Reading a minibinder interface on an HSF-type DNA-binding domain

An exposed phenylalanine, set among arginines and lysines on a helix, is the most distinctive residue of this site. The target is an HSF-type DNA-binding domain-containing protein from Brassicaceae, possibly just one domain of it, and the binder is a helical protein of 84 residues. All structures here are computed, and all outcomes are estimated from their interfaces rather than measured.

Target sequence: MALNFPKGIAAFHVKVYKVVEDPSTDAIISWGKDNNSFVIWNLEELISSKILWRFHCMKFPEFHSELRYYGFQRIKNGSGELEFGNEDFVRGQPERLKNMVMRAMSKNRAKFNAREAVKDLQSLKI

Starting binder: DDDDEDEEEEEELEFIMQEVLEKYLEDFRRRKEAGEEVDLEKLVKEFEKVMKKIAKYAGDDFAKMVRRQVEDFYYLISVEAAEQ

Structure prediction before any mutation:
């Protein structure tokens, strides 16, 4: 399935997928060897080339925060590069990207339910 | 405890926005199941207006949170429209 979104409106993790897949950015950011992660080869160039603006991020900490929201995890590699992956962020399988949003929403619901359960227990304490 | 109150308020706002997103998604799914042709851009625009109203009543600038909700909503309905 082709990813077809209106101009200027695409979810963050889809934007990441498109940038990672784009061969013109391969020297800066591209797929990791296992096809379920991406590697930032040149962080300085990622920032200076304004690639982060495609994600509505001005700074790397903003980008990192959004990665964590969608369930990306830092992956250790032997070279020490920044590598991030998710089981549903897979080269050639863009249909799995829906799972990343659904999982993020499920996490938020669980957090809210846990907070409400604490409030209910506190209201029973007179 | 001030930091905890700010975090709790932001989390409550985010969940309120997510609840609205889920209701809009359910409505979209019902319309699709009924065979209706749904104008996705019109639906997203309507959803965005609601998100902005919610953010405005909270009294803070939550533009990033609104953008995330709008983008996630549009992504989900676009994918599901393509699924049949």
């Amino acid at each position: 399935m082709a990813l077809n979104f209106p101009k200027g409106i695409a979810a963050f993790h889809v934007k990441v997928y498109k940038v990672v897949e784009d061969p013109s950015t391969d020297a800066i950011i591209s797929w990791g060897k296992d096809n379920n992660s991406f590697v930032i080869w040149n962080l300085e160039e990622l920032i200076s080339s304004k690639i982060l603006w495609r994600f509505h991020c001005m700074k790397f900490p903003e980008f990192h925060s959004e990665l964590r929201y969608y369930g990306f995890q830092r992956i250790k590699n032997g070279s020490g590069e920044l590598e991030f992956g998710n089981e549903d962020f897979v080269r050639g399988q863009p249909e799995r990207l829906k799972n990343m949003v659904m999982r993020a929403m499920s996490k938020n619901r669980a957090k809210f339910n846990a907070r409400e359960a604490v409030k209910d227990l506190q209201s029973l304490k007179i | 405890d001030d930091d905890d109150e700010d975090e709790e308020e932001e989390e409550e706002l985010e969940f309120i926005m997510q609840e609205v997103l889920e209701k809009y998604l359910e409505d979209f799914r019902r319309r699709k199941e009924a065979g209706e042709e749904v104008d996705l851009e019109k639906l997203v625009k309507e959803f965005e207006k609601v998100m902005k109203k919610i953010a405005k009543y909270a009294g803070d600038d939550f533009a990033k949170m609104v953008r995330r909700q709008v983008e996630d909503f549009y992504y989900l309905i676009s994918v599901e429209a393509a699924e049949q």

The binder's first helix lies along the target's M105, R109, R115 and that phenylalanine, F112. Its third helix meets the target's Y69, Y70, K98, V101 and residues near the N-terminus. Each design mutates the reference, meaning the best binder so far, which is initially the starting sequence.

Is the Q18K design predicted to be a better binder than the reference?

Prediction: No, it is a far poorer one. The binder's Q18, in the first helix, rests against the target's M105 and hydrogen bonds to both the M105 backbone and N108. With lysine, no reliable bound arrangement emerges. A positive charge so near the target's R109 may be unwelcome.

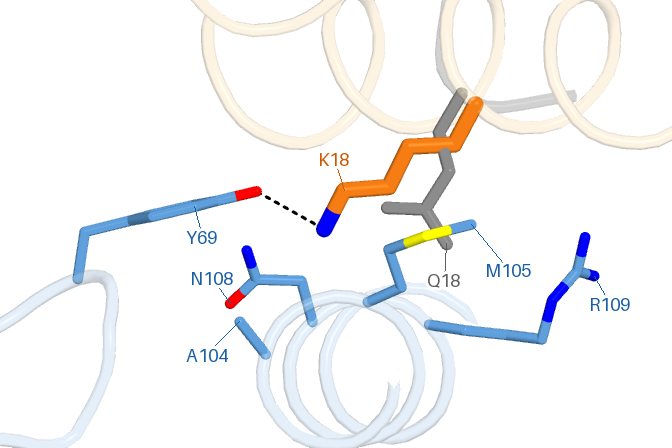
Q18K beside the target's M105, N108 and R109, with the old side chain gray, the new one orange and target residues blue. Throughout, dashed lines are the polar contacts of just the one model drawn; some don't hold up in repeat predictions, and the text doesn't count them.

Does E14D/D72N clear the bar set by the reference?

Prediction: Yes, and surpasses it. In the first helix, the binder's E14 only grazes the target's Y69 and N108, whereas the shorter D14 hydrogen bonds to N108. In the third helix, N72 keeps the aspartate's hydrogen bond to the target's Y70 and its packing against Y70 and V101. Shedding a charge in these greasy surroundings could help, as could the new bond, but their shares cannot be separated. Both mutations enter the reference.

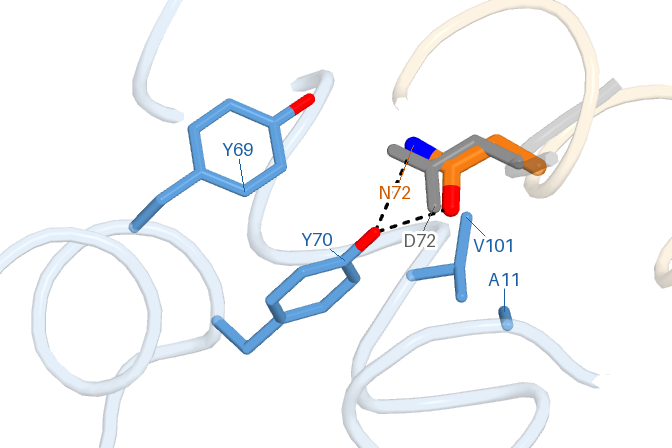
D72N among the target's A11, Y69, Y70 and V101.

If R68S/E83R were built, would it be expected to beat the reference?

Prediction: Probably not; it would fall far short. Both mutations remove a salt bridge from the binder's third helix: R68 pairs with the target's E66 while leaning on Y69, and E83 pairs with the target's K98. The design yields no trustworthy complex. Serine is too short to replace the arginine, and R83 would bring like charge toward K98, so either could be responsible.

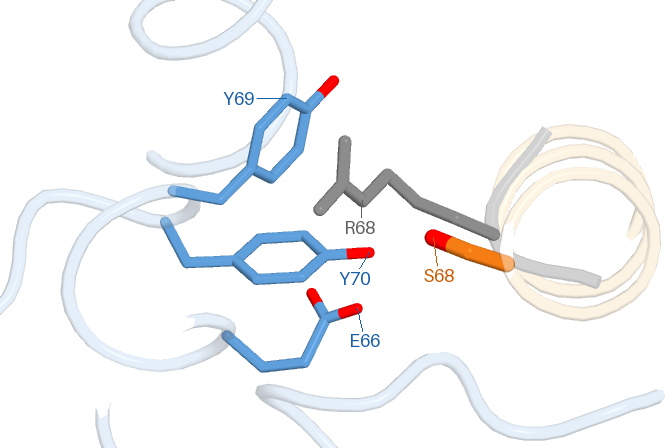
R68S, laid onto the earlier design's pose, with the target's E66, Y69 and Y70.

Does E8N/E12A outperform the reference?

Prediction: No, it underperforms. Near the start of the first helix, the binder's E8 lies against the target's R115 and forms a salt bridge with it, which N8 reduces to a hydrogen bond. The binder's E12 packs against the target's F112, which A12 hardly reaches. Both losses plausibly contribute.

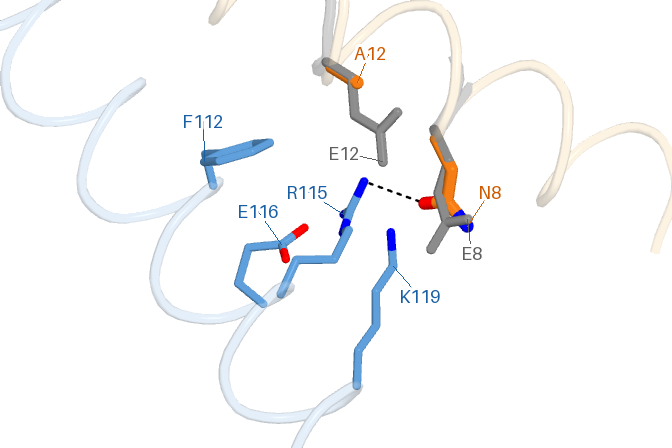
E8N and E12A with the target's F112, R115, E116 and K119.

If we make E22K/Y74W, do we lose predicted affinity?

Prediction: Yes, it falls. The binder's E22 touches the target's M105 and pairs with R109, while K22 sets positive charge against that arginine. Nearby, the binder's Q18 gives up its hydrogen bonds to the target's M105 and N108, and both it and D14 bond to the target's Y69. In the third helix, W74 contacts the target's I9 just as tyrosine does, leaving the charge reversal the likelier cause.

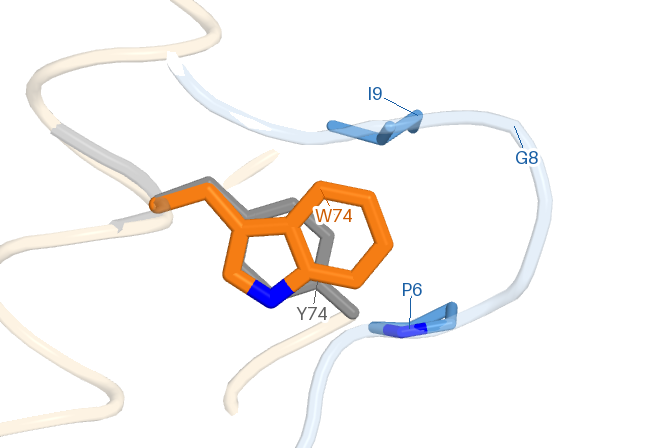
Y74W next to the target's P6, G8 and I9.

Does modelled binding survive Y75L intact?

Prediction: No, it weakens. From the third helix, the binder's Y75 sits among the target's A11, H13, V14, L97, K98 and V101, and hydrogen bonds to the K98 backbone. Leucine reaches only the target's F5 and V14, and the binder's E80 also loses its salt bridge to K98. This pocket appears to need the reach of the ring and its hydroxyl, beyond simple hydrophobicity.

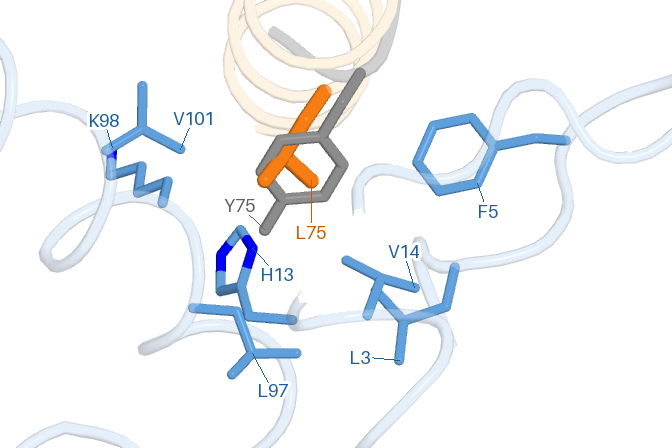
Y75L with the target's F5, H13, V14, L97, K98 and V101.

Does F15G/E41D make a better binder than the reference?

Prediction: No, a poorer one. The binder's F15, in the first helix, lies against the target's R109 and F112. Glycine barely brushes the target's N108 and F112, and it also tends to destabilize helices. Position 41, in the binder's second helix, makes no lasting target contact with either acid, so the missing ring is the more probable explanation.

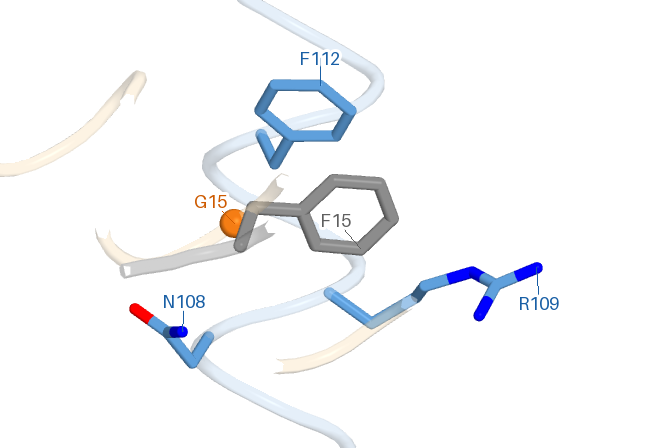
F15G facing the target's N108, R109 and F112.

Is E11R at least as good as the reference?

Prediction: No, it falls short. The binder's E11 forms a salt bridge from the first helix to the target's R115. Arginine packs against R115, but replaces opposite charges with like ones, and the added contact apparently cannot pay for that.

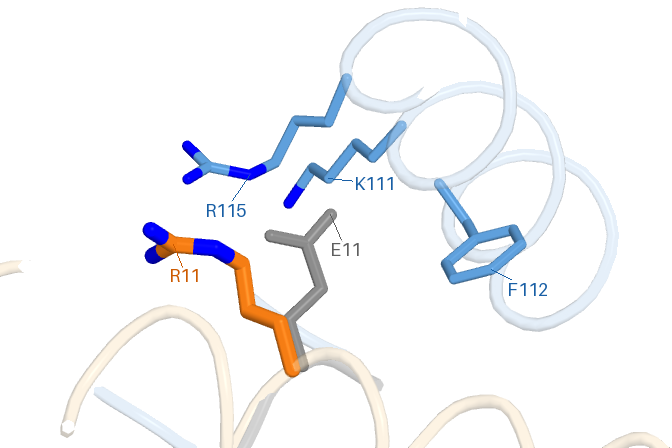
E11R near the target's K111, F112 and R115.

Would F15E/E71S be expected to beat the reference at binding?

Prediction: Probably not; it would trail. The binder's E15 still meets the target's F112 but loses the phenylalanine's packing against R109. In the third helix, E71 lies on the target's I9 and A11 and forms a salt bridge with K15, whereas serine retains only A11. Both helices give something up, so the cost cannot be assigned to one.

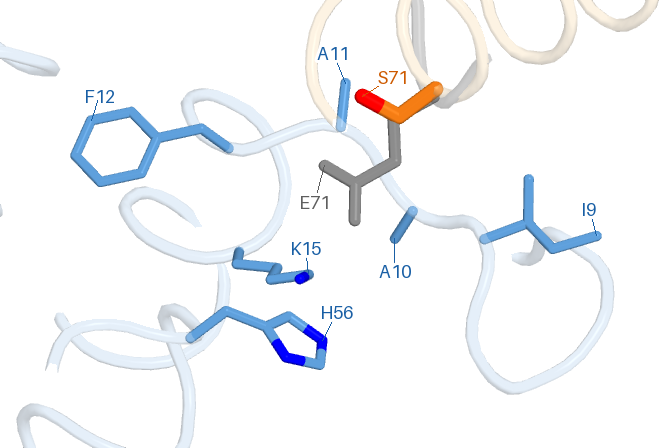
E71S with the target's I9, A10, A11, K15 and H56.

Does R68K outperform the reference?

Prediction: No, it does worse. Lysine preserves the binder's charge and its contact with the target's Y69, yet the salt bridge to the target's E66 disappears. Arginine's longer reach and broad guanidinium group seem to let it serve both partners at once.

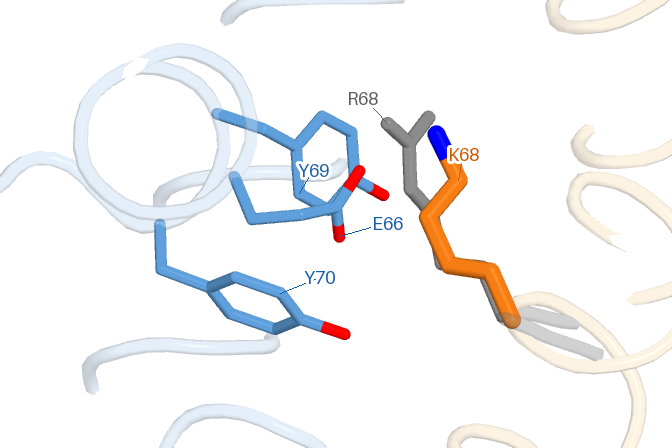
R68K beside the target's E66, Y69 and Y70.

Does N72I cost any predicted affinity?

Prediction: No, affinity is about the same. The binder's isoleucine cannot hydrogen bond to the target's Y70, but it still packs against Y70 and V101 and adds Y69. Extra nonpolar contact may offset the lost bond. The reference keeps N72.

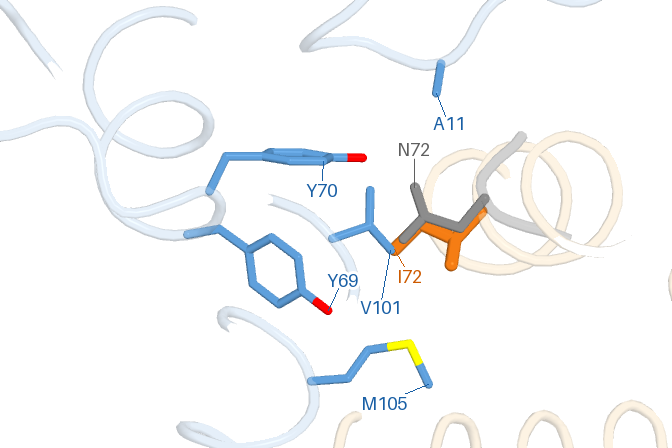
N72I among the target's Y69, Y70, V101 and M105.

Does modelled binding come through E71W/Y74W intact?

Prediction: Yes, at roughly the same level. The binder's W71 gives up the salt bridge to the target's K15 and the contact with I9, but spreads over A10, A11, K15 and H56. W74 adds the target's P6 to its contact with I9. Broader packing may compensate for the lost charge pair. Neither mutation is carried forward.

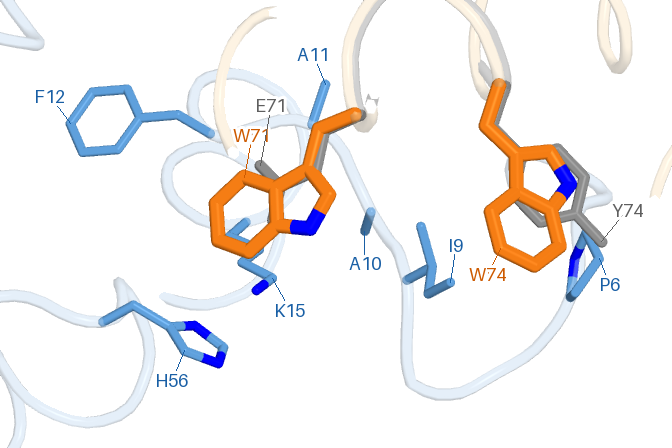
E71W and Y74W with the target's P6, I9, A10, A11, K15 and H56.

Is N72Y/E83Y a better binder than the reference?

Prediction: No, it is much poorer. No dependable pose is found, so there are no new contacts to inspect. Tyrosine may be too bulky for the space by the target's Y70 and V101 that accepts asparagine or isoleucine. The binder also loses the salt bridge from E83 to the target's K98, and either change could matter.

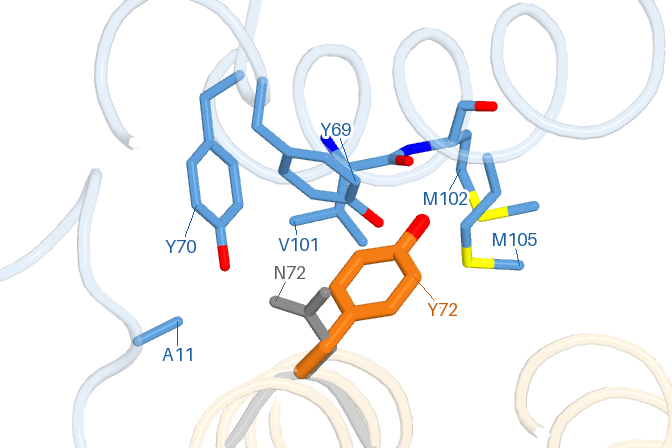
N72Y, laid onto the earlier design's pose, with the target's Y69, Y70, V101 and M105.

Does Q69F meet the standard of the reference?

Prediction: No, it falls below it. The binder's Q69, in the third helix, has no consistent target contact, and phenylalanine only skims the target's Y69. Elsewhere, the binder's Q18 loses its hydrogen bond to the target's N108. The ring seems to gain little while unsettling a useful contact.

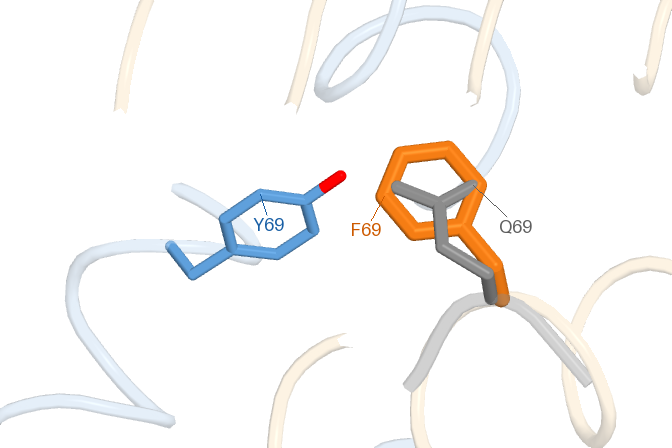
The binder's Q69F near the target's Y69.

If E12R were built, would it be expected to beat the reference?

Prediction: Most likely, yes. The binder's residue 12 packs against the target's F112 as either glutamate or arginine, so the contacts do not explain the gain. Arginine can interact favorably with aromatic rings, but that is only a possibility here. E12R joins the reference.

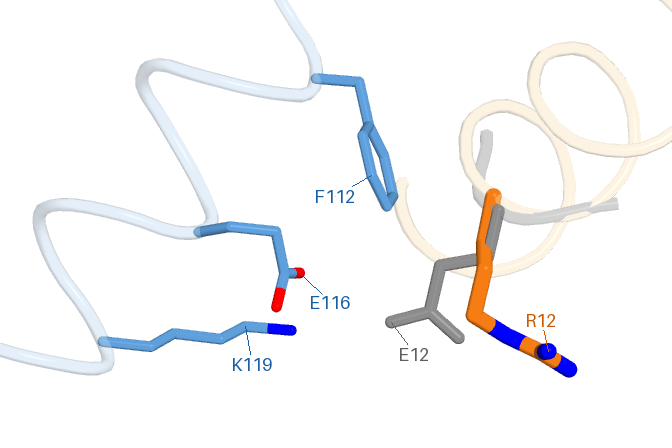
E12R with the target's F112, E116 and K119.

Does E22F outperform the reference?

Prediction: No, it underperforms. The binder loses its salt bridge to the target's R109, and F22 finds no stable partner. The pose shifts: the binder's L40 meets the target's P6, and its N72 and F73 meet M105, while its E8 and E11 lose contacts with the target's K111, R115 and K119. Together with the earlier E22K design, this suggests that an acid here helps hold the first helix in place.

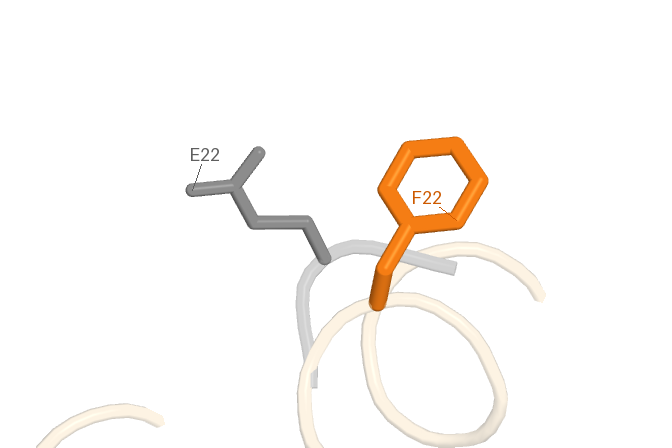
E22F, with the old binder laid onto the new pose and no target residue close enough to draw.

If we make Q18T/M65V, do we lose predicted affinity?

Prediction: No, we gain it. The binder's T18 drops the hydrogen bond to the target's M105 backbone but packs against both M105 and R109. Position 65, in the third helix, makes no lasting target contact before or after. The binder's D14 gains packing on the target's Y69, and its F15 on N113, while its E8, E11 and K64 lose contacts with the target's R115, K111 and E62, respectively. Compact threonine may let the helix settle better, though an indirect effect of V65 is possible. Both are carried forward.

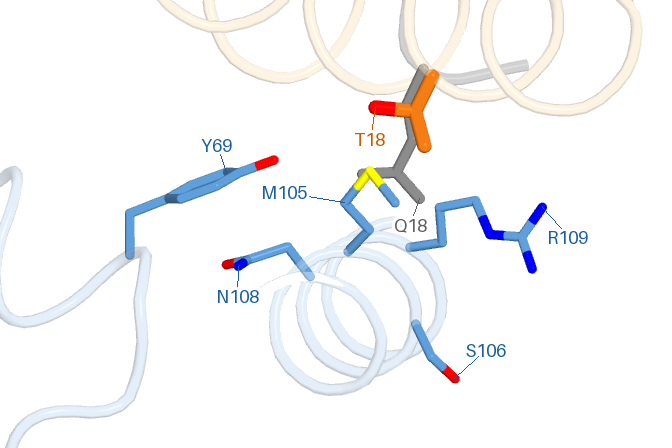
Q18T with the target's Y69, M105, N108 and R109.

Does modelled binding survive F15D intact?

Prediction: No, it declines. The binder's D15 forms a salt bridge with the target's R109 and still touches F112, but loses the ring's packing against R109 and N113. The binder's E19 loses its own bridge to R109, and D14 its packing on the target's Y69. The new charge pair seems merely to displace an existing one, at the price of aromatic contact.

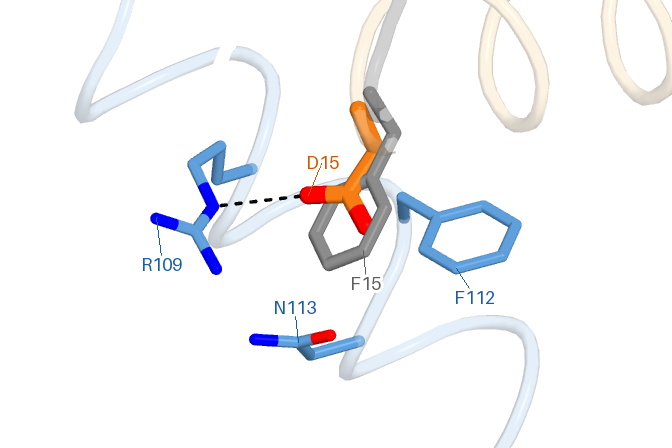
F15D beside the target's R109, F112 and N113.

The best design overall carries E12R/E14D/Q18T/M65V/D72N. It is predicted to bind far better than the starting binder, with a confidently modelled interface.

Final binder: DDDDEDEEEEERLDFIMTEVLEKYLEDFRRRKEAGEEVDLEKLVKEFEKVMKKIAKYAGDDFAKVVRRQVENFYYLISVEAAEQ

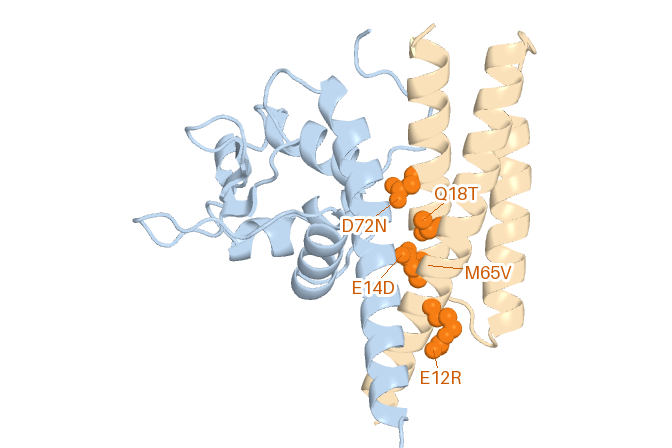
The final complex, with the target pale blue, the binder pale orange and side chains that differ from the start as orange spheres.

For this target, the predictions favor two aromatic anchors on the binder: F15 against the target's R109, F112 and N113, and Y75 in the pocket around the target's V14, L97 and V101. Around them, they favor acids at binder positions 11 and 22, facing the target's R115 and R109, and arginines at 68, reaching the target's E66, and at 12, against its F112. Acids at binder positions 8 and 83 also look worth keeping, though they are changed only in paired mutations.

The predictions also lean toward compact residues at binder positions 14, 18 and 72: aspartate, threonine, and asparagine or isoleucine, respectively. Tryptophans at 71 and 74 are tolerated together. They disfavor positive charge at binder positions 11, 18 and probably 22, smaller replacements for either anchor, lysine at 68, and rings at 22, 69 and possibly 72.